User: The target is bacterial ribosome-binding factor A: MSRRTEQVAEAIKHETSLIIQRELKDPRLGFVTITRAEVSPDLRHSKVFFSVLGTEEEKKASLEVLKRASRFLRHELSRHLSLRYVPELHFEFDIAIEHGEKIQRLLHQLEEEAKLNPPQITESRTASRDDEAEAEKVEQEE

The starting nanobody, numbered sequentially like the target, is: QVQLVETGGGLVQPGGSLRLSCTASGFSDYFFIMTWYRQAPGKQRELVAVIDVIRGRTNYTDSVRGRFTISRDNTKNMVYLQMNSLKPEDTAVYYCNVFHSDSWGQGTQVTVSS

Predicted structure:
């Protein structure tokens, strides 16, 4: 849609990431990464999405730290961005990242199940001696 | 886009040590959370260690705390995992990554056996 809002959103993602890592000293802030940002068409509000590597308690604590720091972060953004009005920041968890992780676990389970249940074509040639001899040789010589 | 190459694995006796190295390239952004994972056969990949290279914080899964140390070379693009007092249960393929990268390297095999 708007190139202007996309450019502002990217700048907010970039600068907020740097300010968080370098200026927020609250020990309750976990291992946080800003993953994306969105900006309203009027450029007055920005959703800043993040993820935390850790427990649910660490995620909750990190959200609280970021919410309480939102005015400080907005002020620091105004010093680094060439905007007449810096959007208000609203921090939210990036739910899409969490869904991706769950899907990866499911795909891993399916891959492990396929290894235990090999394709039927492989078993139509049960008299193959070469594969077993090759595998045993390789393991011993290492 | 992102390329990760793990090295330093091998066969070692219980109580031994290894140092794993990770070269990360293709990053154009400010990824400050770097990780080591491991995957034993038939198990899910699990987090082993994490470092925030700007804020100077580290954390470890309980089973390796006190034995493993994650670090990063200030010259960039190198992350290490020093593994001491190795046990048979540490046997796995070890992977490094940057938090939120969905690209993975081939990993490096660590085998601890008597």
């Amino acid at each position: 849609m708007s190139r202007r809002t996309e450019q502002v959103a990217e700048a907010i993602k970039h600068e907020t990431s740097l300010i968080i890592q370098r200026e927020l000293k609250d020990p309750r802030l976990g291992f946080v990464t800003i993953t994306r940002a969105e900006v309203s068409p009027d450029l007055r509000h920005s959703k800043v999405f993040f993820s935390v590597l850790g427990t649910e308690e660490e995620k909750k604590a990190s959200l609280e730290v970021l919410k309480r720091a939102s005015r400080f972060l907005r002020h620091e953004l105004s010093r680094h961005l060439s905007l007449r009005y810096v959007p208000e920041l609203h921090f939210e968890f990036d739910i899409a990242i969490e869904h991706g992780e769950k899907i990866q676990r499911l795909l891993h389970q399916l891959e492990e199940e396929a290894k235990l249940n090999p394709p039927q074509i492989t078993e139509s040639r049960t008299a193959s001696r070469d594969d077993e001899a090759e595998a045993e040789k390789v393991e011993q010589e290492e | 886009q992102v390329q990760l190459v793990e090295t330093g694995g091998g066969l070692v006796q219980p109580g031994g040590s290894l140092r794993l190295s990770c070269t990360a390239s293709g990053f154009s952004d400010y990824f400050f959370i770097m990780t080591w994972y491991r995957q034993a056969p038939g198990k899910q990949r699990e987090l082993v260690a994490v470092i925030d290279v700007i804020r100077g914080r580290t954390n470890y899964t309980d089973s390796v705390r006190g034995r493993f140390t994650i670090s990063r070379d200030n010259t960039k693009n190198m992350v290490y995992l020093q593994m001491n007092s190795l046990k048979p249960e540490d046997t796995a393929v070890y992977y490094c990554n940057v938090f939120h990268s969905d690209s993975w390297g081939q990993g490096t095999q660590v085998t601890v056996s008597s």

Expert: Every structure and outcome here is a model's prediction, not an experimental result.

User: How does the design with binder Tyr30 to Leu fare against the start?

Expert: It is predicted to fare better. In CDR1, Tyr30 hydrogen-bonds to target His14 and rests against His14 and Ser17. Leucine touches His14 and Leu18 on the same helix, while binder Asp29 picks up a hydrogen bond to His14. The nonpolar contact with Leu18 may explain the gain. This design becomes the reference, on which further mutations are made.

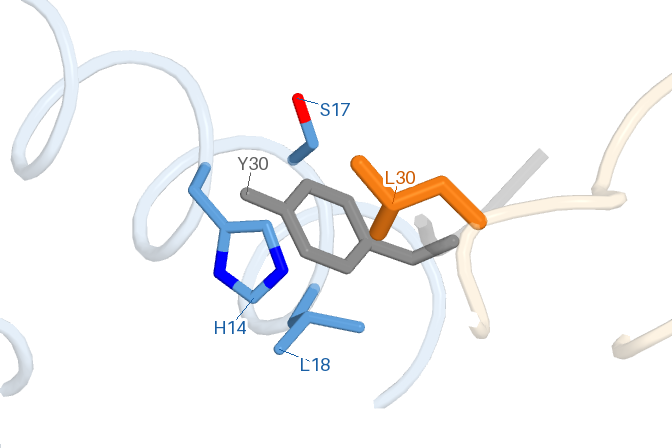
Tyr30 to Leu near target His14, Ser17 and Leu18, with the old binder laid onto the new pose, the old side chain gray, the new one orange and target residues blue. Each close-up shows one of several predicted models, with close polar atoms joined by dashes; the text counts only contacts that most of the models share.

User: In which direction does Thr58 to Ile push binding?

Expert: Predicted binding stays about level. Both side chains at this CDR2 position only graze target Phe31, so the added hydrophobic surface probably has little to cover. The reference keeps Thr58.

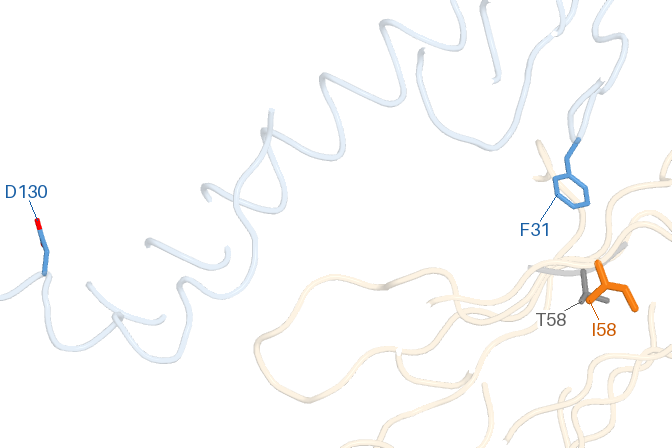
Thr58 to Ile, with target Phe31 and Asp130.

User: True or false: compared with the reference, Arg55 to Lys changes binding very little.

Expert: True, as modelled. Arg55 in CDR2 hydrogen-bonds to the backbone of target Ile20 and Leu24 and lies against Leu29. Lysine keeps those bonds, adds one to the Gln21 backbone and leans on Gln21 instead, while binder Asp29 loses its bond to His14. Either positive side chain seems able to serve these backbone carbonyls. Arg55 stays.

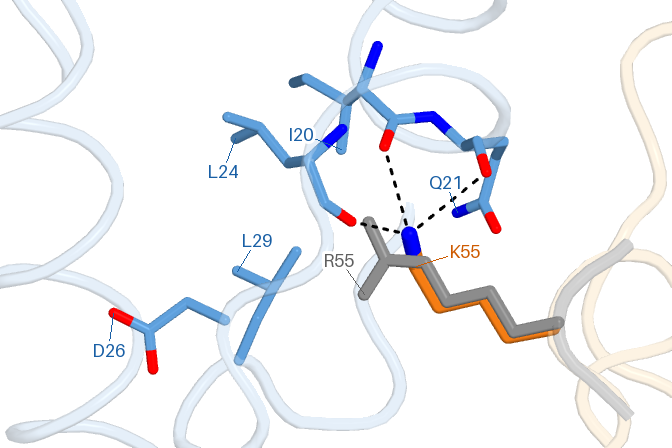
Arg55 to Lys, with target Ile20, Gln21, Leu24 and Leu29.

User: How does Phe32 to Glu compare with the reference?

Expert: It is predicted to fare far worse. Phe32 in CDR1 covers target Leu18 and Gln21, whereas glutamate only brushes Gln21. The binder shifts, its Phe31 backbone bonds to target Gln21, and its Asp29 loses the bond to His14. A charged group is probably a poor replacement for a ring beside Leu18.

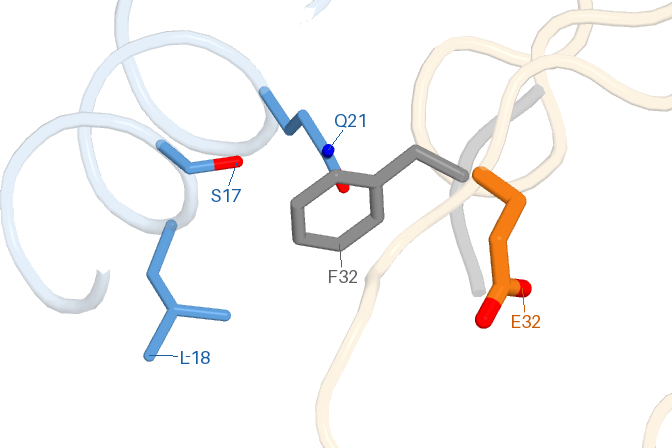
Phe32 to Glu, with target Ser17, Leu18 and Gln21.

User: Which way do Phe32 to Trp and Ile51 to Tyr together push binding?

Expert: Sharply downward, in the prediction. In the reference, Phe32 meets target Leu18 and Gln21, and Ile51 in CDR2 just reaches target Phe31. The variant cannot be placed reliably, so its contacts are unknown. Both replacements are bulkier and might cause crowding, but neither can be blamed individually.

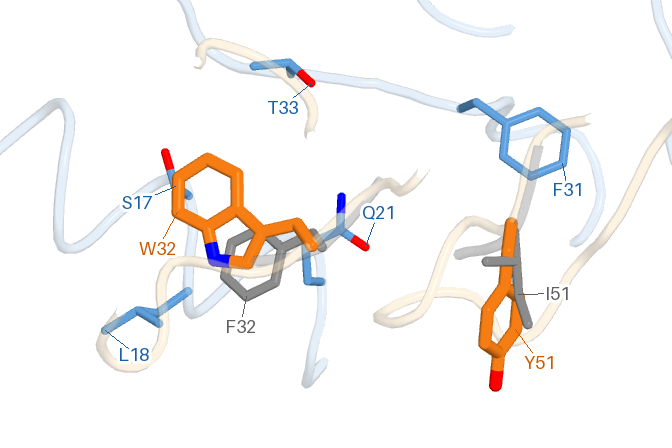
Phe32 to Trp and Ile51 to Tyr laid onto the reference pose, with target Leu18, Gln21 and Phe31.

User: True or false: Phe99 to Asp makes little difference to binding.

Expert: False; predicted binding deteriorates greatly. Phe99 in CDR3 lies across target Thr33, Ser51, Val52 and Leu53, a patch made mostly of strand residues. Aspartate only skims Thr33. The binder moves and its His100 reaches target Leu53, but Asp29 and Leu30 lose their contacts with target His14, and Arg55 comes off target Leu29. This uncharged patch appears to need a broad nonpolar partner.

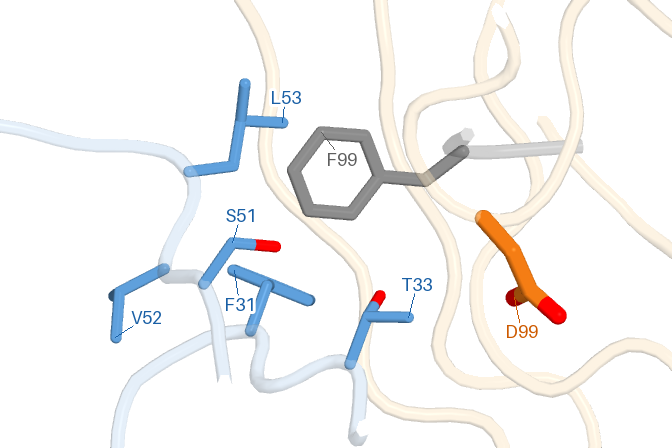
Phe99 to Asp, with target Thr33, Ser51, Val52 and Leu53.

User: How does a design with Arg55 to Lys and Arg57 to Leu fare?

Expert: Far worse than the reference, by prediction, and with no dependable pose. These CDR2 arginines bond to the target backbone, Arg55 at Ile20 and Leu24, and Arg57 at Pro27 and Leu29. Arg57 also rests on target Phe31. Since Lys55 alone is tolerated, suspicion falls on Leu57, whose side chain cannot donate hydrogen bonds, or on the combination.

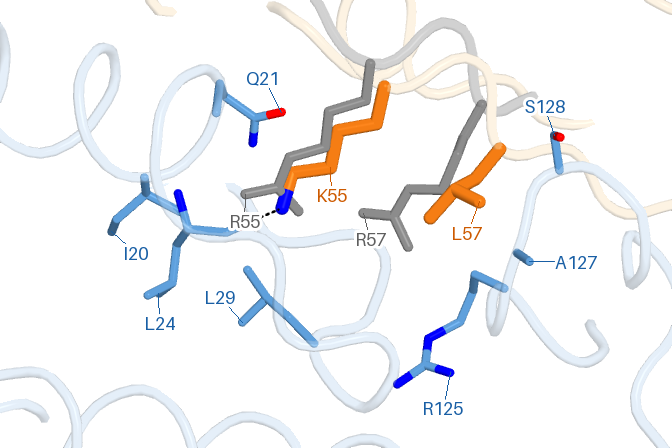
Arg55 to Lys and Arg57 to Leu, with target Ile20, Gln21, Leu24 and Leu29.

User: In which direction does Ile33 to Ala push binding?

Expert: Steeply downward, as computed. Ile33 in CDR1 presses against target Phe31, and with alanine the binder has no trustworthy placement. A methyl group is probably too short to support that aromatic ring.

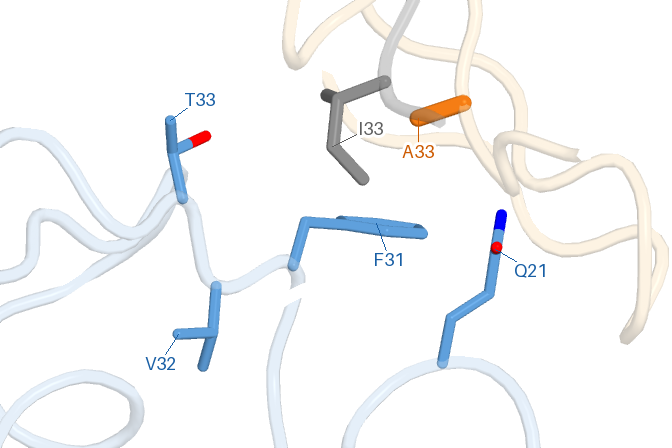
Ile33 to Ala, with target Gln21, Phe31, Val32 and Thr33.

User: True or false: Asp102 to Ser leaves binding much as it is.

Expert: True, in the prediction. Asp102 in CDR3 has only a glancing contact with target Lys137, and serine finds no consistent partner, so the charge seems to matter little. The pose changes and binder Arg55 leaves target Leu29 without evident cost. The reference keeps Asp102.

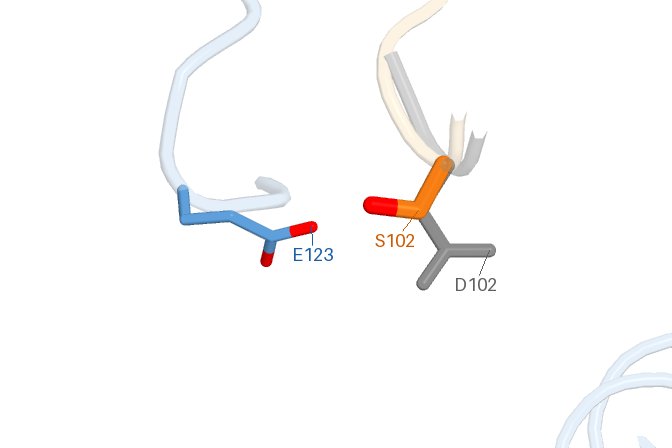
Asp102 to Ser, with target Glu123 and the old binder laid onto the new pose.

User: How does Ile54 to Leu fare against the reference?

Expert: It is predicted to fare worse. Both residues at this CDR2 position touch target Gln21, but the binder repositions, gaining a hydrogen bond from His100 to target Glu101 and losing the one from Asp29 to target His14. Leucine's different branching may fit less well, though the contacts give no clear explanation.

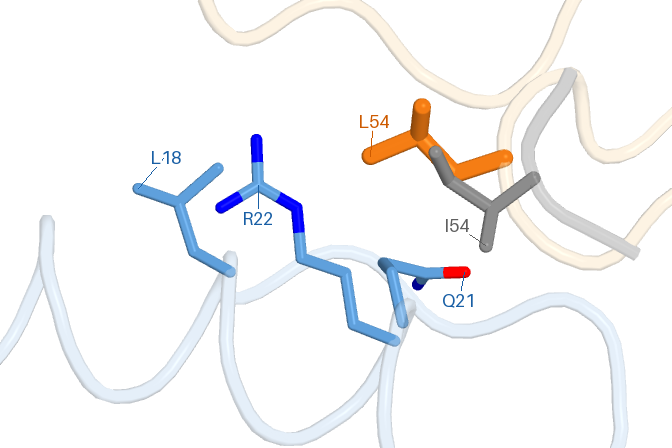
Ile54 to Leu, with target Leu18, Gln21 and Arg22.

User: Which way does Asn59 to Ser move binding?

Expert: Hardly at all, as modelled. The pose adjusts, but serine sits against target Phe31 as asparagine does, suggesting that a smaller polar residue suffices at this CDR2 position. Asn59 stays.

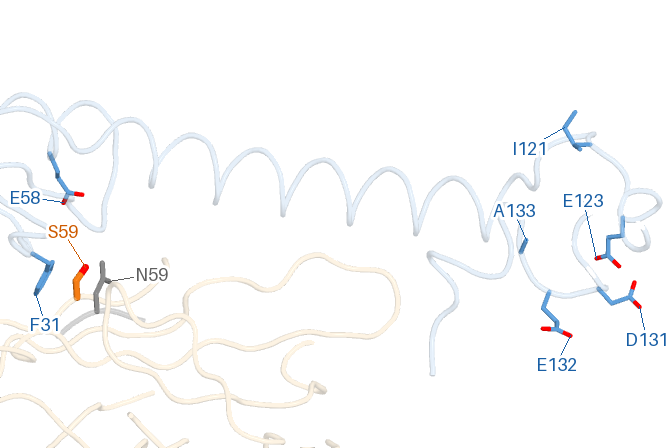
Asn59 to Ser, with target residues including Phe31 and Glu58.

User: True or false: His100 to Leu changes binding very little.

Expert: False; predicted binding improves. His100 in CDR3 contacts target Thr33, Ser51 and Ile97 and hydrogen-bonds to Ser51. In a shifted pose, leucine touches the same residues without that bond. A nonpolar fit against Ile97 and the Thr33 methyl group may be worth more than the polar link. This design is the new reference.

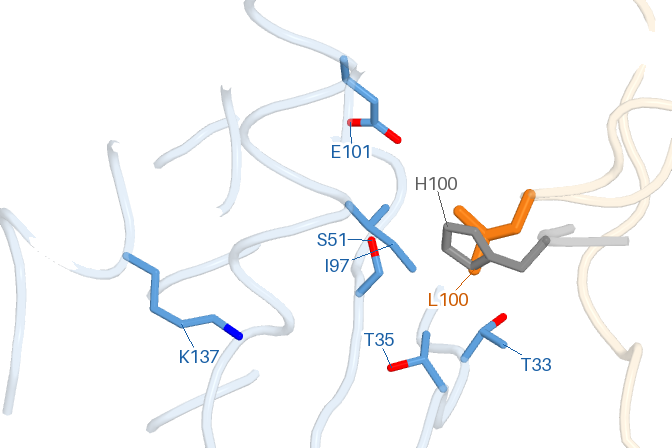
His100 to Leu, with target Thr33, Thr35, Ser51 and Ile97.

User: How does Ile54 to Val fare against that reference?

Expert: About equally, by prediction. Ile54 now touches target Gln21 and Arg22, and valine keeps only Gln21 as the binder resettles. Valine shares isoleucine's branching near the backbone, which may be why it is tolerated where leucine is not. Ile54 is retained.

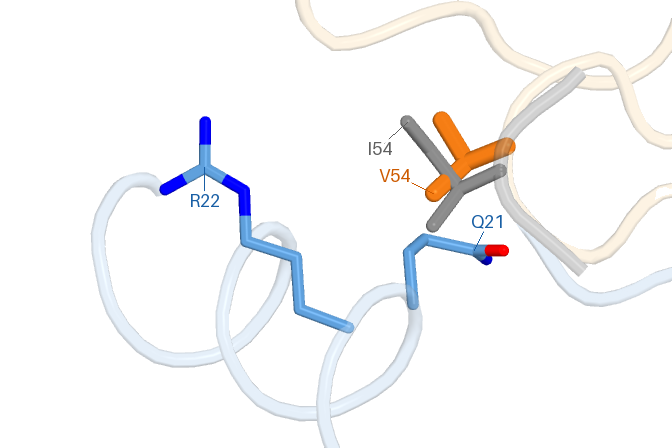
Ile54 to Val, with target Gln21 and Arg22.

User: In which direction does Val50 to Ile push binding?

Expert: Downward, as computed. Either residue at this CDR2 position contacts target Phe31 and Leu53, but in the variant binder Ile54 loses touch with target Arg22. The extra carbon finds no new partner and may crowd a space that valine already fills.

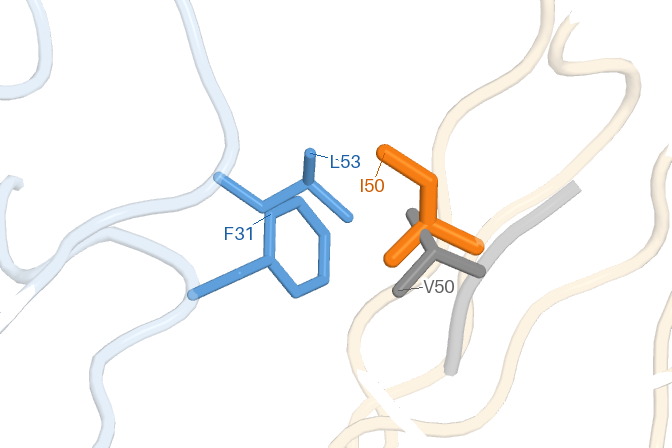
Val50 to Ile, with target Phe31 and Leu53.

User: True or false: binder Phe31 to Asp together with Asp52 to Asn has little effect on binding.

Expert: False; binding is predicted to improve. Binder position 31, in CDR1, has no lasting target contact before or after. In CDR2, Asn52 keeps aspartate's contact with target Phe31 and adds a hydrogen bond to Gln21. Binder Arg55 moves from target Leu29 to the backbone of Ile20 and Leu24, and Ile54 leaves target Arg22. A neutral amide may suit the neighboring ring better than a charge, but neither mutation is tested alone. Both enter the reference.

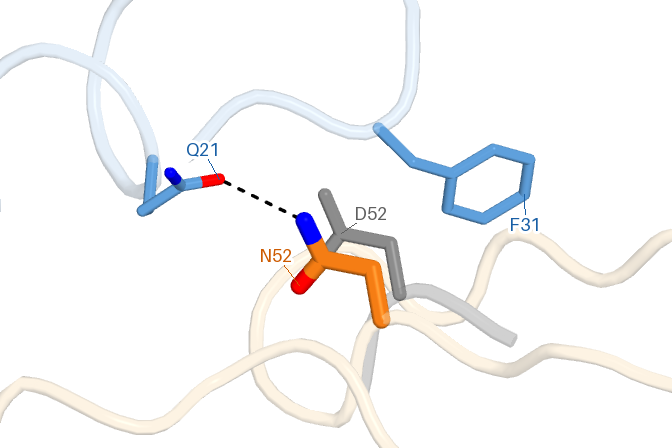
Asp52 to Asn, with target Gln21 and Phe31.

User: How does a design with Arg57 to Lys and Leu100 to Thr fare?

Expert: About as well as the reference, in the prediction. Lysine preserves arginine's bond to the target Leu29 backbone and its contact with Phe31. Threonine keeps target Ile97 but gives up Thr33 and Ser51. Binder Arg55 gains a bond to the target Gln21 backbone, while Phe32 loses target Ser17 and Leu18. The mutations could each be neutral or could offset one another, and neither is carried forward.

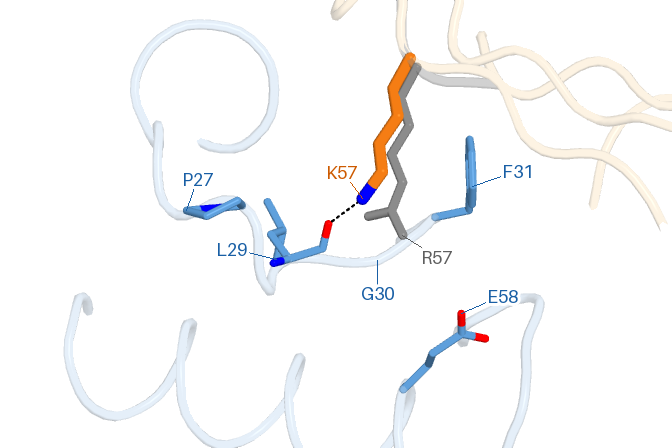
Arg57 to Lys, with target Pro27, Leu29, Gly30 and Phe31.

User: Which way do Val50 to Asp and Asn52 to Ser push binding?

Expert: Far downward, as predicted, and no reliable pose emerges. In the reference, Val50 meets target Phe31 and Leu53, while Asn52 touches Phe31 and bonds to Gln21. Burying a charge among nonpolar residues is probably costly, and serine may be too short for that bond, but the effects cannot be separated. The reference is unchanged.

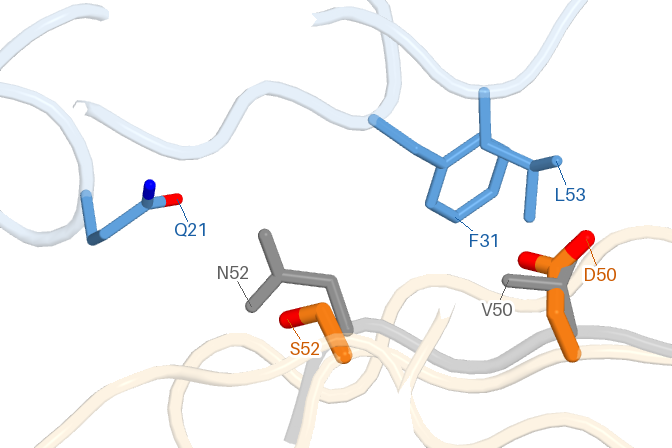
Val50 to Asp and Asn52 to Ser laid onto the reference pose, with target Gln21, Phe31 and Leu53.

User: Which design is best overall?

Expert: The one combining Tyr30 to Leu, Phe31 to Asp, Asp52 to Asn and His100 to Leu. It is predicted to bind far better than the start, with a confidently modelled interface. Its sequence is: QVQLVETGGGLVQPGGSLRLSCTASGFSDLDFIMTWYRQAPGKQRELVAVINVIRGRTNYTDSVRGRFTISRDNTKNMVYLQMNSLKPEDTAVYYCNVFLSDSWGQGTQVTVSS

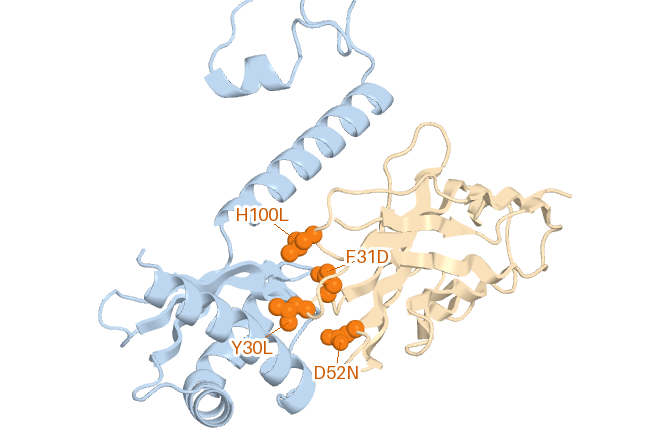
The final complex, with the target pale blue, the binder pale orange and side chains that differ from the start as orange spheres.

User: What does this target want from a binder?

Expert: The predictions favor well-fitted nonpolar side chains in three areas. Binder Leu30 and Phe32 cover the target helix around Leu18. Binder Ile33 and Val50 meet target Phe31. Binder Phe99 and Leu100 cover the target strands at Thr33 and Ser51, reaching Leu53 and Ile97.

Around these, they favor hydrogen-bond donors: long, positive side chains at binder 55 and 57 for the target backbone, and Asn52, introduced alongside Asp31, for target Gln21. Binder 54 suits isoleucine or valine, while 58, 59 and 102 tolerate the substitutions tried.

They disfavor negative charge at binder 32 or 99, alanine at 33, isoleucine at 50 and leucine at 54, as well as the pairs Trp32 with Tyr51, Lys55 with Leu57, and Asp50 with Ser52.